The target is a bacterial hemerythrin-like domain-containing protein.

Target sequence: MSILVEELKQEHITIIETLKKTKELGFSSEEGQNTFRAAKKIFLSHLEKEDAKFYPVLYKAAEKDRNLKENLDIFANDMDKISKKVLDFFDKYSTGGSGIEFAKDFGTLYATVTQRIRREETIIYKKYDALNN

Starting binder sequence: MEEEIDKELEFIAKLFDKVYEYVEKISKNMSPEEKEKDEKYAEKVFDLMFELSEKLEEKFEQQ

All structures and effects on binding described here were predicted by computer, not measured.

The first mutant, E54→D, was a much poorer predicted binder than the starting design. The binder's E54 had rested against the target's K20 and Y110, and with aspartate there the complex could not be modelled reliably. The charge was unchanged, so the glutamate's extra methylene may have been needed to reach those side chains.

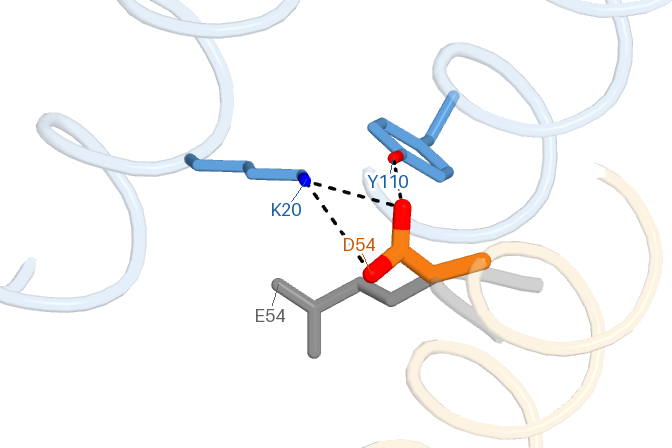
E54→D near the target's K20 and Y110, with the old side chain in gray, the new one in orange and target residues in blue. Each close-up shows one of several predicted models, with close polar atoms joined by dashes; a bond that most other predictions lack is treated as absent in the text.

Combining E2→D with F16→L also gave a much poorer predicted binder. E2 had made a backbone hydrogen bond to the target's R118, a contact with T122 and a salt bridge to K126, while F16 covered the target's K104 and G107. Both replacements were smaller, but the mutant had no dependable placement from which to judge either.

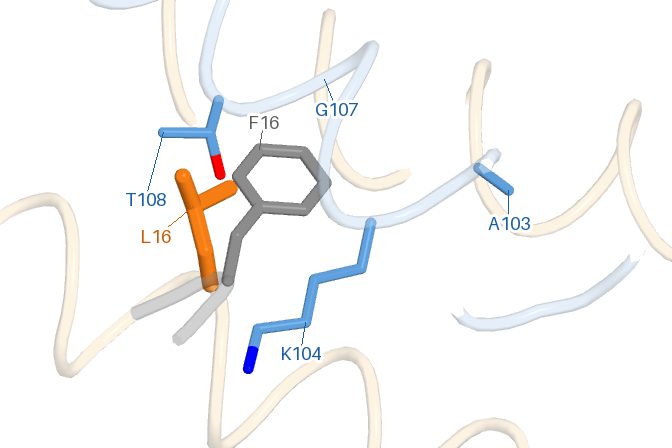
F16→L beside the target's A103, K104, G107 and T108.

With I5→E and L9→Y, the design became a far poorer predicted binder. On the first helix, I5 had leaned on the target's R118 and L9 on its T114 and Q115. Adding a charge and a bulky ring may have disturbed this hydrophobic strip, although the binding mode was too uncertain to tell. The starting sequence remained the working design.

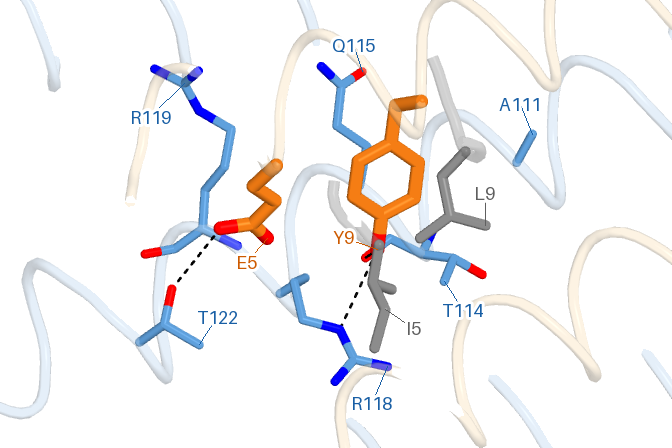
L9→Y and I5→E with the target's T114, Q115, R118 and neighboring residues.

K37→R together with E43→L made a better predicted binder. Position 37 had no lasting contact with the target in either form. Position 43, on the second helix, met the target's I100 before and after, and leucine is a more natural partner for isoleucine than a charged glutamate is. That plausibly explained the gain, though the mutations were not tested apart. The binder's F60 lost touch with the target's T122. Both mutations entered the working design.

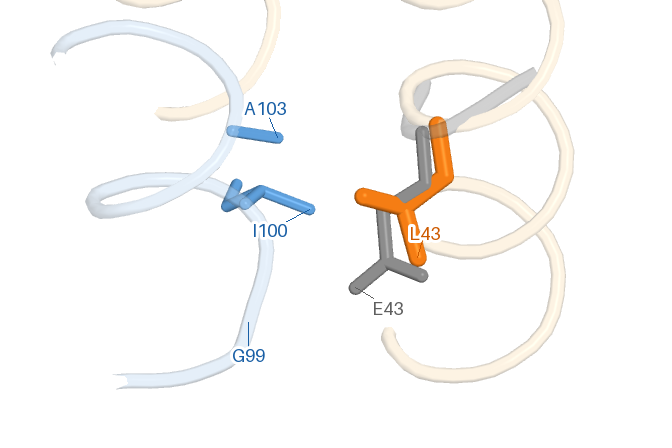
E43→L next to the target's G99, I100 and A103.

L9→Y, now on its own, yielded a poorer predicted binder and was dropped. The tyrosine kept the leucine's contacts with the target's T114 and Q115 and reached R118 as well. However, salt bridges from the binder's D6 to R118 and from its E57 to K20 disappeared, as did the contact of its F60 with E121. The larger ring may have nudged the binder out of position.

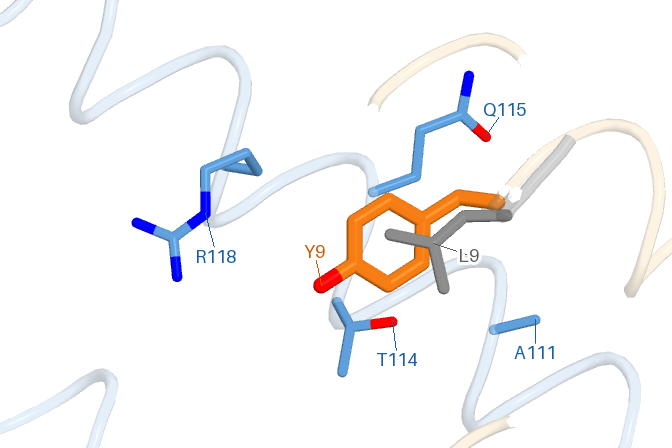
L9→Y among the target's A111, T114, Q115 and R118.

The mutant carrying F46→M and F50→Y was about as good a predicted binder as the working design, which stayed in place. Methionine met the target's I100, A103 and K104 just as F46 had, and tyrosine preserved the contacts of F50 with the target's K23, F106 and Y110. Large, mostly nonpolar substitutes seemed adequate here, although the binder's D17 lost its salt bridge to K104.

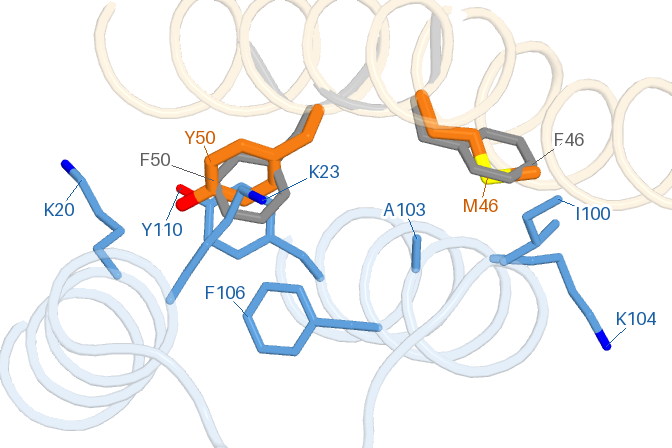
F50→Y and F46→M facing the target's K23, I100, A103, K104, F106 and Y110.

A13→I produced a much better predicted binder. The alanine had only grazed the target's T108, A111 and T112, whereas isoleucine settled against A111 and T112, probably filling a gap over these small residues with nonpolar surface. Elsewhere the binder's D6 gained a salt bridge to R119, its V23 reached I100 and its F60 regained T122, while its E57 lost the salt bridge to K20. This mutant became the working design.

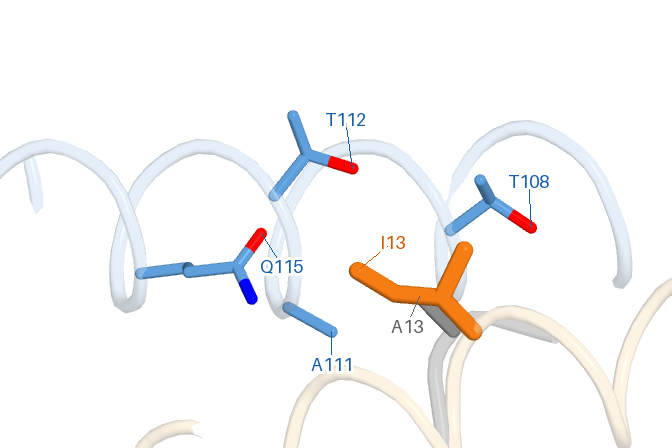
A13→I opposite the target's T108, A111, T112 and Q115.

Pairing I13→A with F50→L left a far poorer predicted binder, with no trustworthy model of the complex. The reversion removed the side chain that had filled the space by the target's A111 and T112, and leucine replaced the ring that had met its K23, F106 and Y110. The previous working design had docked with alanine at 13, so losing the ring probably added to the damage.

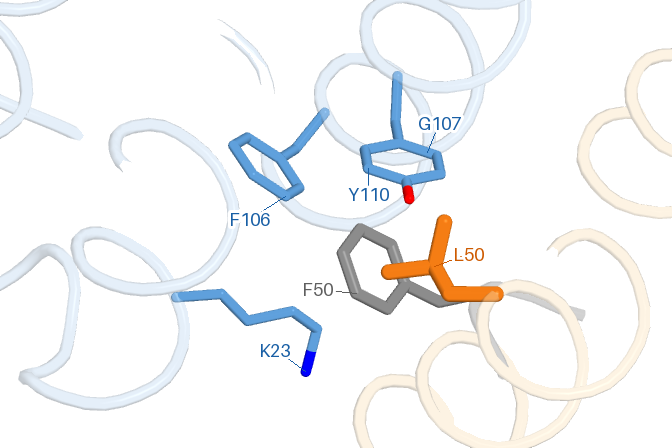
F50→L near the target's K23, F106, G107 and Y110.

A poorer predicted binder came from F16→M and F50→Y. Methionine at 16 kept the target's G107 but not K104, while tyrosine at 50 again held K23, F106 and Y110. The binder's E57 picked up Y110 and its F46 lost I100. The methionine was the likelier cause, given the earlier tolerance of the tyrosine, but the pair did not isolate it.

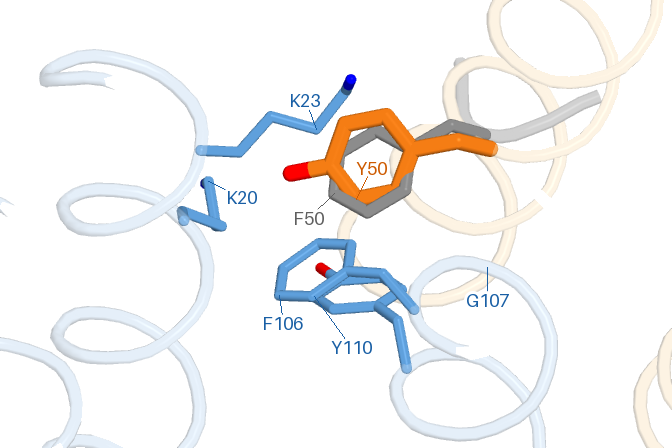
F50→Y with the target's K20, K23, F106, G107 and Y110.

The single mutation F50→I gave a much poorer predicted binder. The model could no longer place it with confidence, whereas the phenylalanine had sat against the target's K23, F106 and Y110. Isoleucine is hydrophobic too, which suggested that this site needed the reach and flat face of a ring to meet the target's aromatic residues.

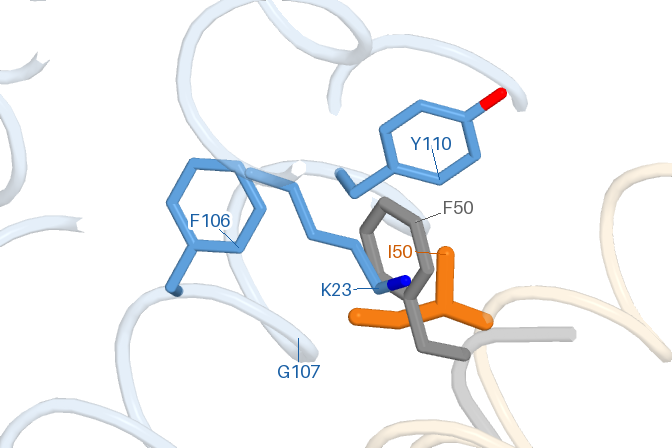
F50→I beside the target's K23, F106, G107 and Y110.

L9→A plus D47→R was likewise a far poorer predicted binder. Of the leucine's partners on the target, A111, T114 and Q115, alanine retained only Q115. Arginine at 47 replaced a salt bridge to the target's K23 with a glancing approach between like charges. Contacts along the first helix also shifted: E2 lost its hydrogen bond to the target's R118 and D6 its salt bridge there. New contacts from the binder's E2 to I123, I5 to Q115 and E8 to R118 did not compensate.

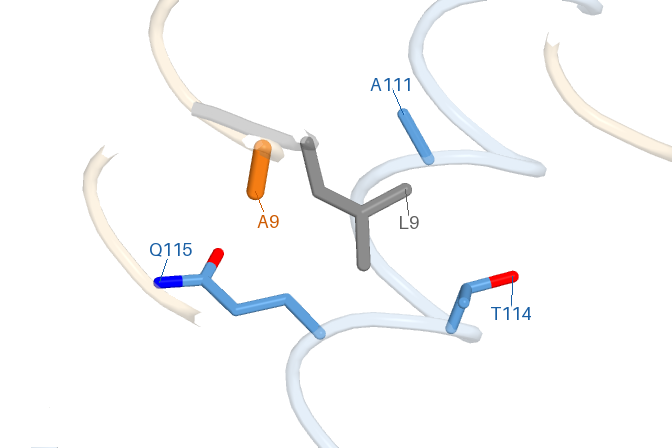
L9→A facing the target's A111, T114 and Q115.

Introducing E39→L and F46→Q resulted in a much poorer predicted binder whose position on the target was unresolved. E39 had touched the target's I100, and F46 had spanned its I100, A103 and K104. Since methionine had been tolerated at 46, a polar amide on this largely nonpolar patch was a plausible culprit, though a cost from the leucine could not be excluded.

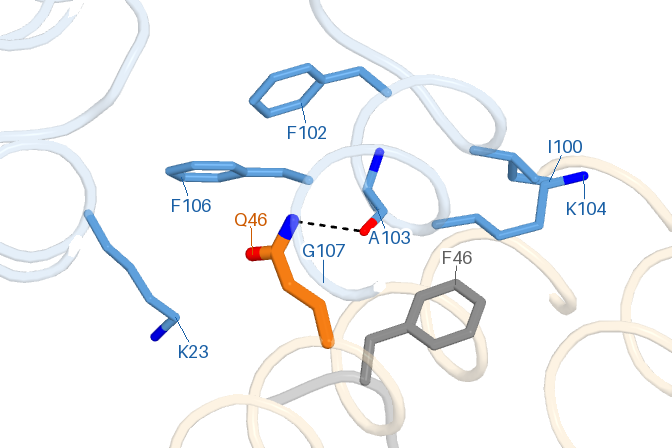
F46→Q with the target's I100, A103, K104 and surrounding residues.

With E10→T and E61→R, the mutant was a better predicted binder. E10 had hardly reached the target's Q115, but threonine formed a hydrogen bond to it. At the end of the second helix, E61 had been close to the like charge of the target's E121; arginine removed that pairing and lay against the target's I13. Either the new bond or relief of repulsion could have helped, and both mutations were carried into the working design.

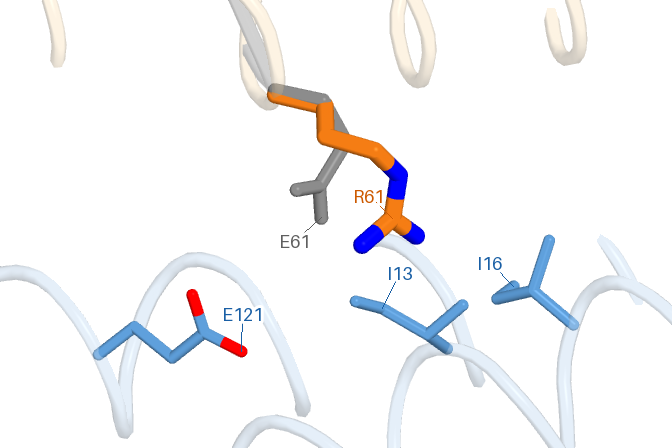
E61→R near the target's I13, I16 and E121.

L15→G and F16→L gave neither a better nor a poorer predicted binder, and were not kept. Position 15 had no persistent target contact before or after. Leucine at 16 retained the target's G107 and exchanged K104 for T108, while the binder's D17 formed a salt bridge to K104. A ring at 16 was therefore dispensable in this background, though the contacts did not fully explain why the earlier pairs containing leucine or methionine there had fared worse.

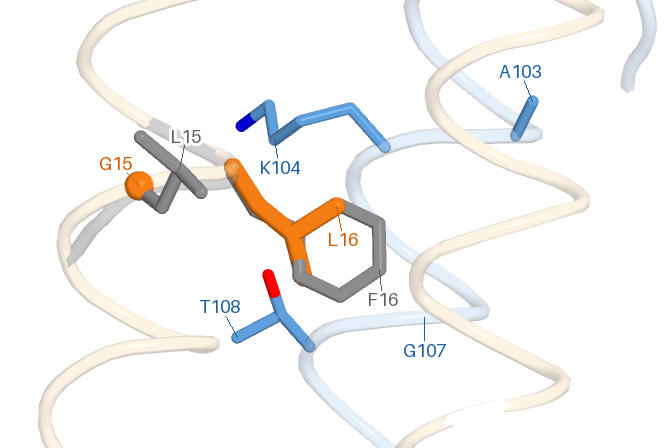
F16→L and L15→G with the target's A103, K104, G107 and T108.

The combination of I13→Y and D17→W proved a far poorer predicted binder, and no credible complex emerged. The binder's I13 had fitted against the target's A111 and T112, and D17 had only skimmed its K104. Large rings on successive helical turns may have crowded the interface, but their effects could not be separated.

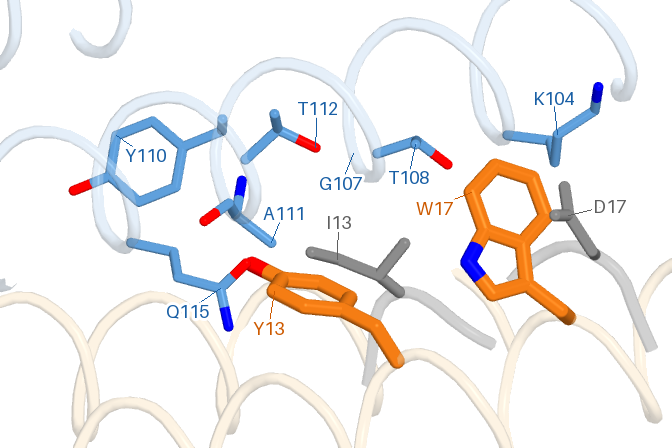
I13→Y and D17→W, overlaid on the earlier design's pose, with the target's K104, T108, A111, T112 and nearby residues.

E2→D with D6→E made an essentially equivalent predicted binder, so the working design stood. D2 kept the backbone hydrogen bond to the target's R118 but lost T122. E6 gave up the backbone hydrogen bond to Q115 and the close packing with R118, yet retained the other hydrogen bond to Q115 and the salt bridges to R118 and R119. The binder's D17 also paired with K104. Negative charge seemed to matter more than length beside these arginines.

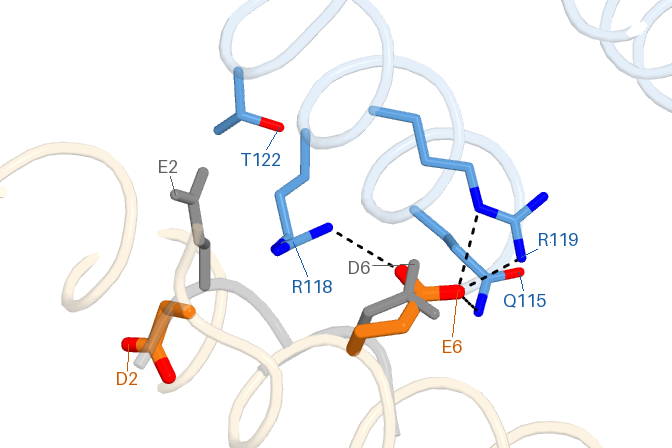
D6→E and E2→D alongside the target's Q115, R118, R119 and T122.

A comparable predicted binder resulted from F50→Y and E58→D, and neither was adopted. Tyrosine once more preserved the ring's contacts with the target's K23, F106 and Y110. Shortening residue 58 removed only a marginal contact with the target's K20. The binder's E2, D6 and V23 lost packing with T122, R118 and I100, respectively, at no evident cost.

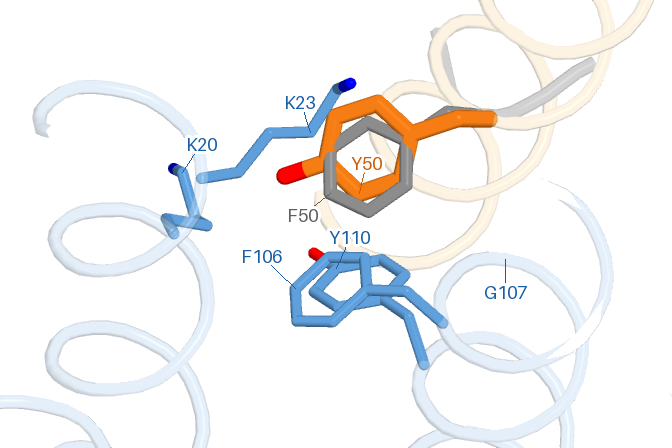
F50→Y among the target's K20, K23, F106, G107 and Y110.

F16→Y and E58→A also left the design about as good a predicted binder as before, and were set aside. Tyrosine kept the target's K104 and G107 and added T108, while alanine gave up the faint contact with its K20. The binder's A42 took over from E39 against I100. There appeared to be room for a hydroxyl at 16 and little need for an acid at 58.

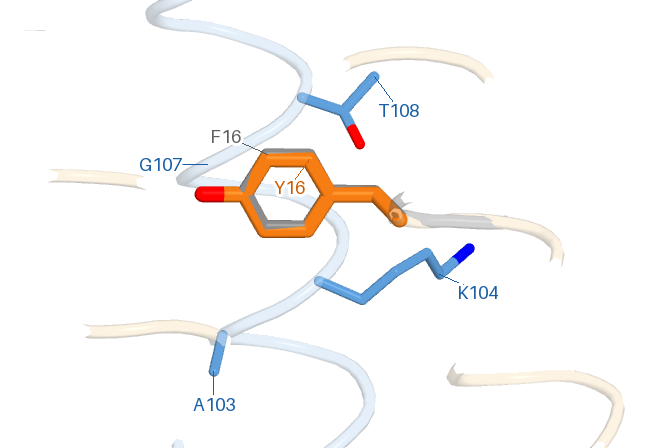
F16→Y over the target's A103, K104, G107 and T108.

The mutant with L9→F and Y20→S was a much poorer predicted binder. Phenylalanine met the same target residues as leucine, A111, T114 and Q115. Serine, in contrast, only brushed the target's K104, where tyrosine had covered I100, E101 and K104. The binder's V23 also lost I100, though its D17 gained a salt bridge to K104. Uncovering that patch was a likely cause, but the ring at 9 may have contributed, as tyrosine there had been unfavorable.

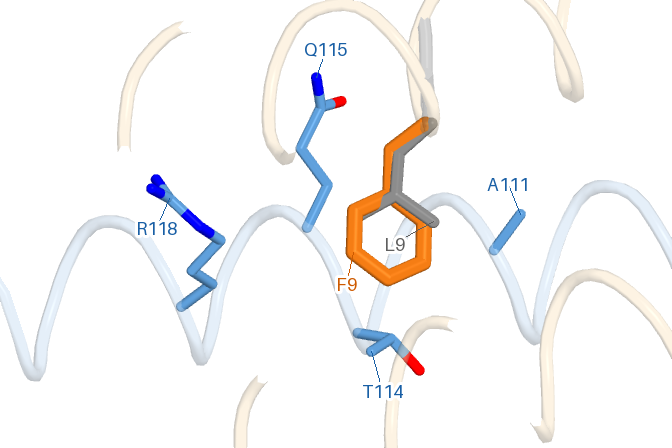
L9→F against the target's A111, T114, Q115 and R118.

The best design overall was the last working design, carrying E10→T, A13→I, K37→R, E43→L and E61→R. It was a much better predicted binder than the start, with a confidently modelled interface.

Final binder sequence: MEEEIDKELTFIIKLFDKVYEYVEKISKNMSPEEKERDEKYALKVFDLMFELSEKLEEKFRQQ

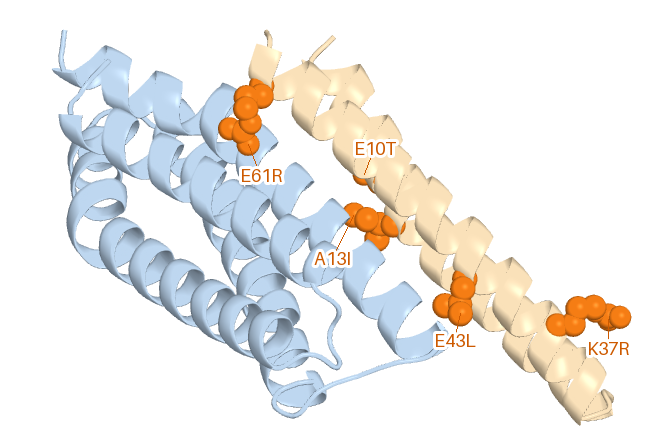
The whole final complex, with the target in pale blue, the binder in pale orange and side chains that differ from the start as orange spheres.

For this target, the predictions favored well-fitted nonpolar side chains on both binder helices. The clearest support was for isoleucine at binder position 13, over the target's A111 and T112, and an aromatic ring at 50, against its K23, F106 and Y110. Leucine suited position 9, opposite the target's T114 and Q115. Around the target's I100 and K104, paired mutations pointed to leucine at 43, phenylalanine or methionine at 46 and a large residue such as tyrosine at 20. Position 16 accepted phenylalanine, tyrosine or, in the improved background, leucine.

Among polar residues, the favored design had an acid at 6 for the target's R118 and R119, threonine at 10 for Q115, aspartate at 47 for K23, glutamate at 54 against Y110 and arginine at 61 near the target's I13 and E121. Positions 15 and 58 appeared permissive. The predictions argued against tyrosine at 9, isoleucine at 50 and aspartate at 54, each tested alone. Less directly, they disfavored leucine at 50, small residues at 9 or 20, bulky rings at 13 and 17 together, a polar residue at 46 and a positive charge at 47.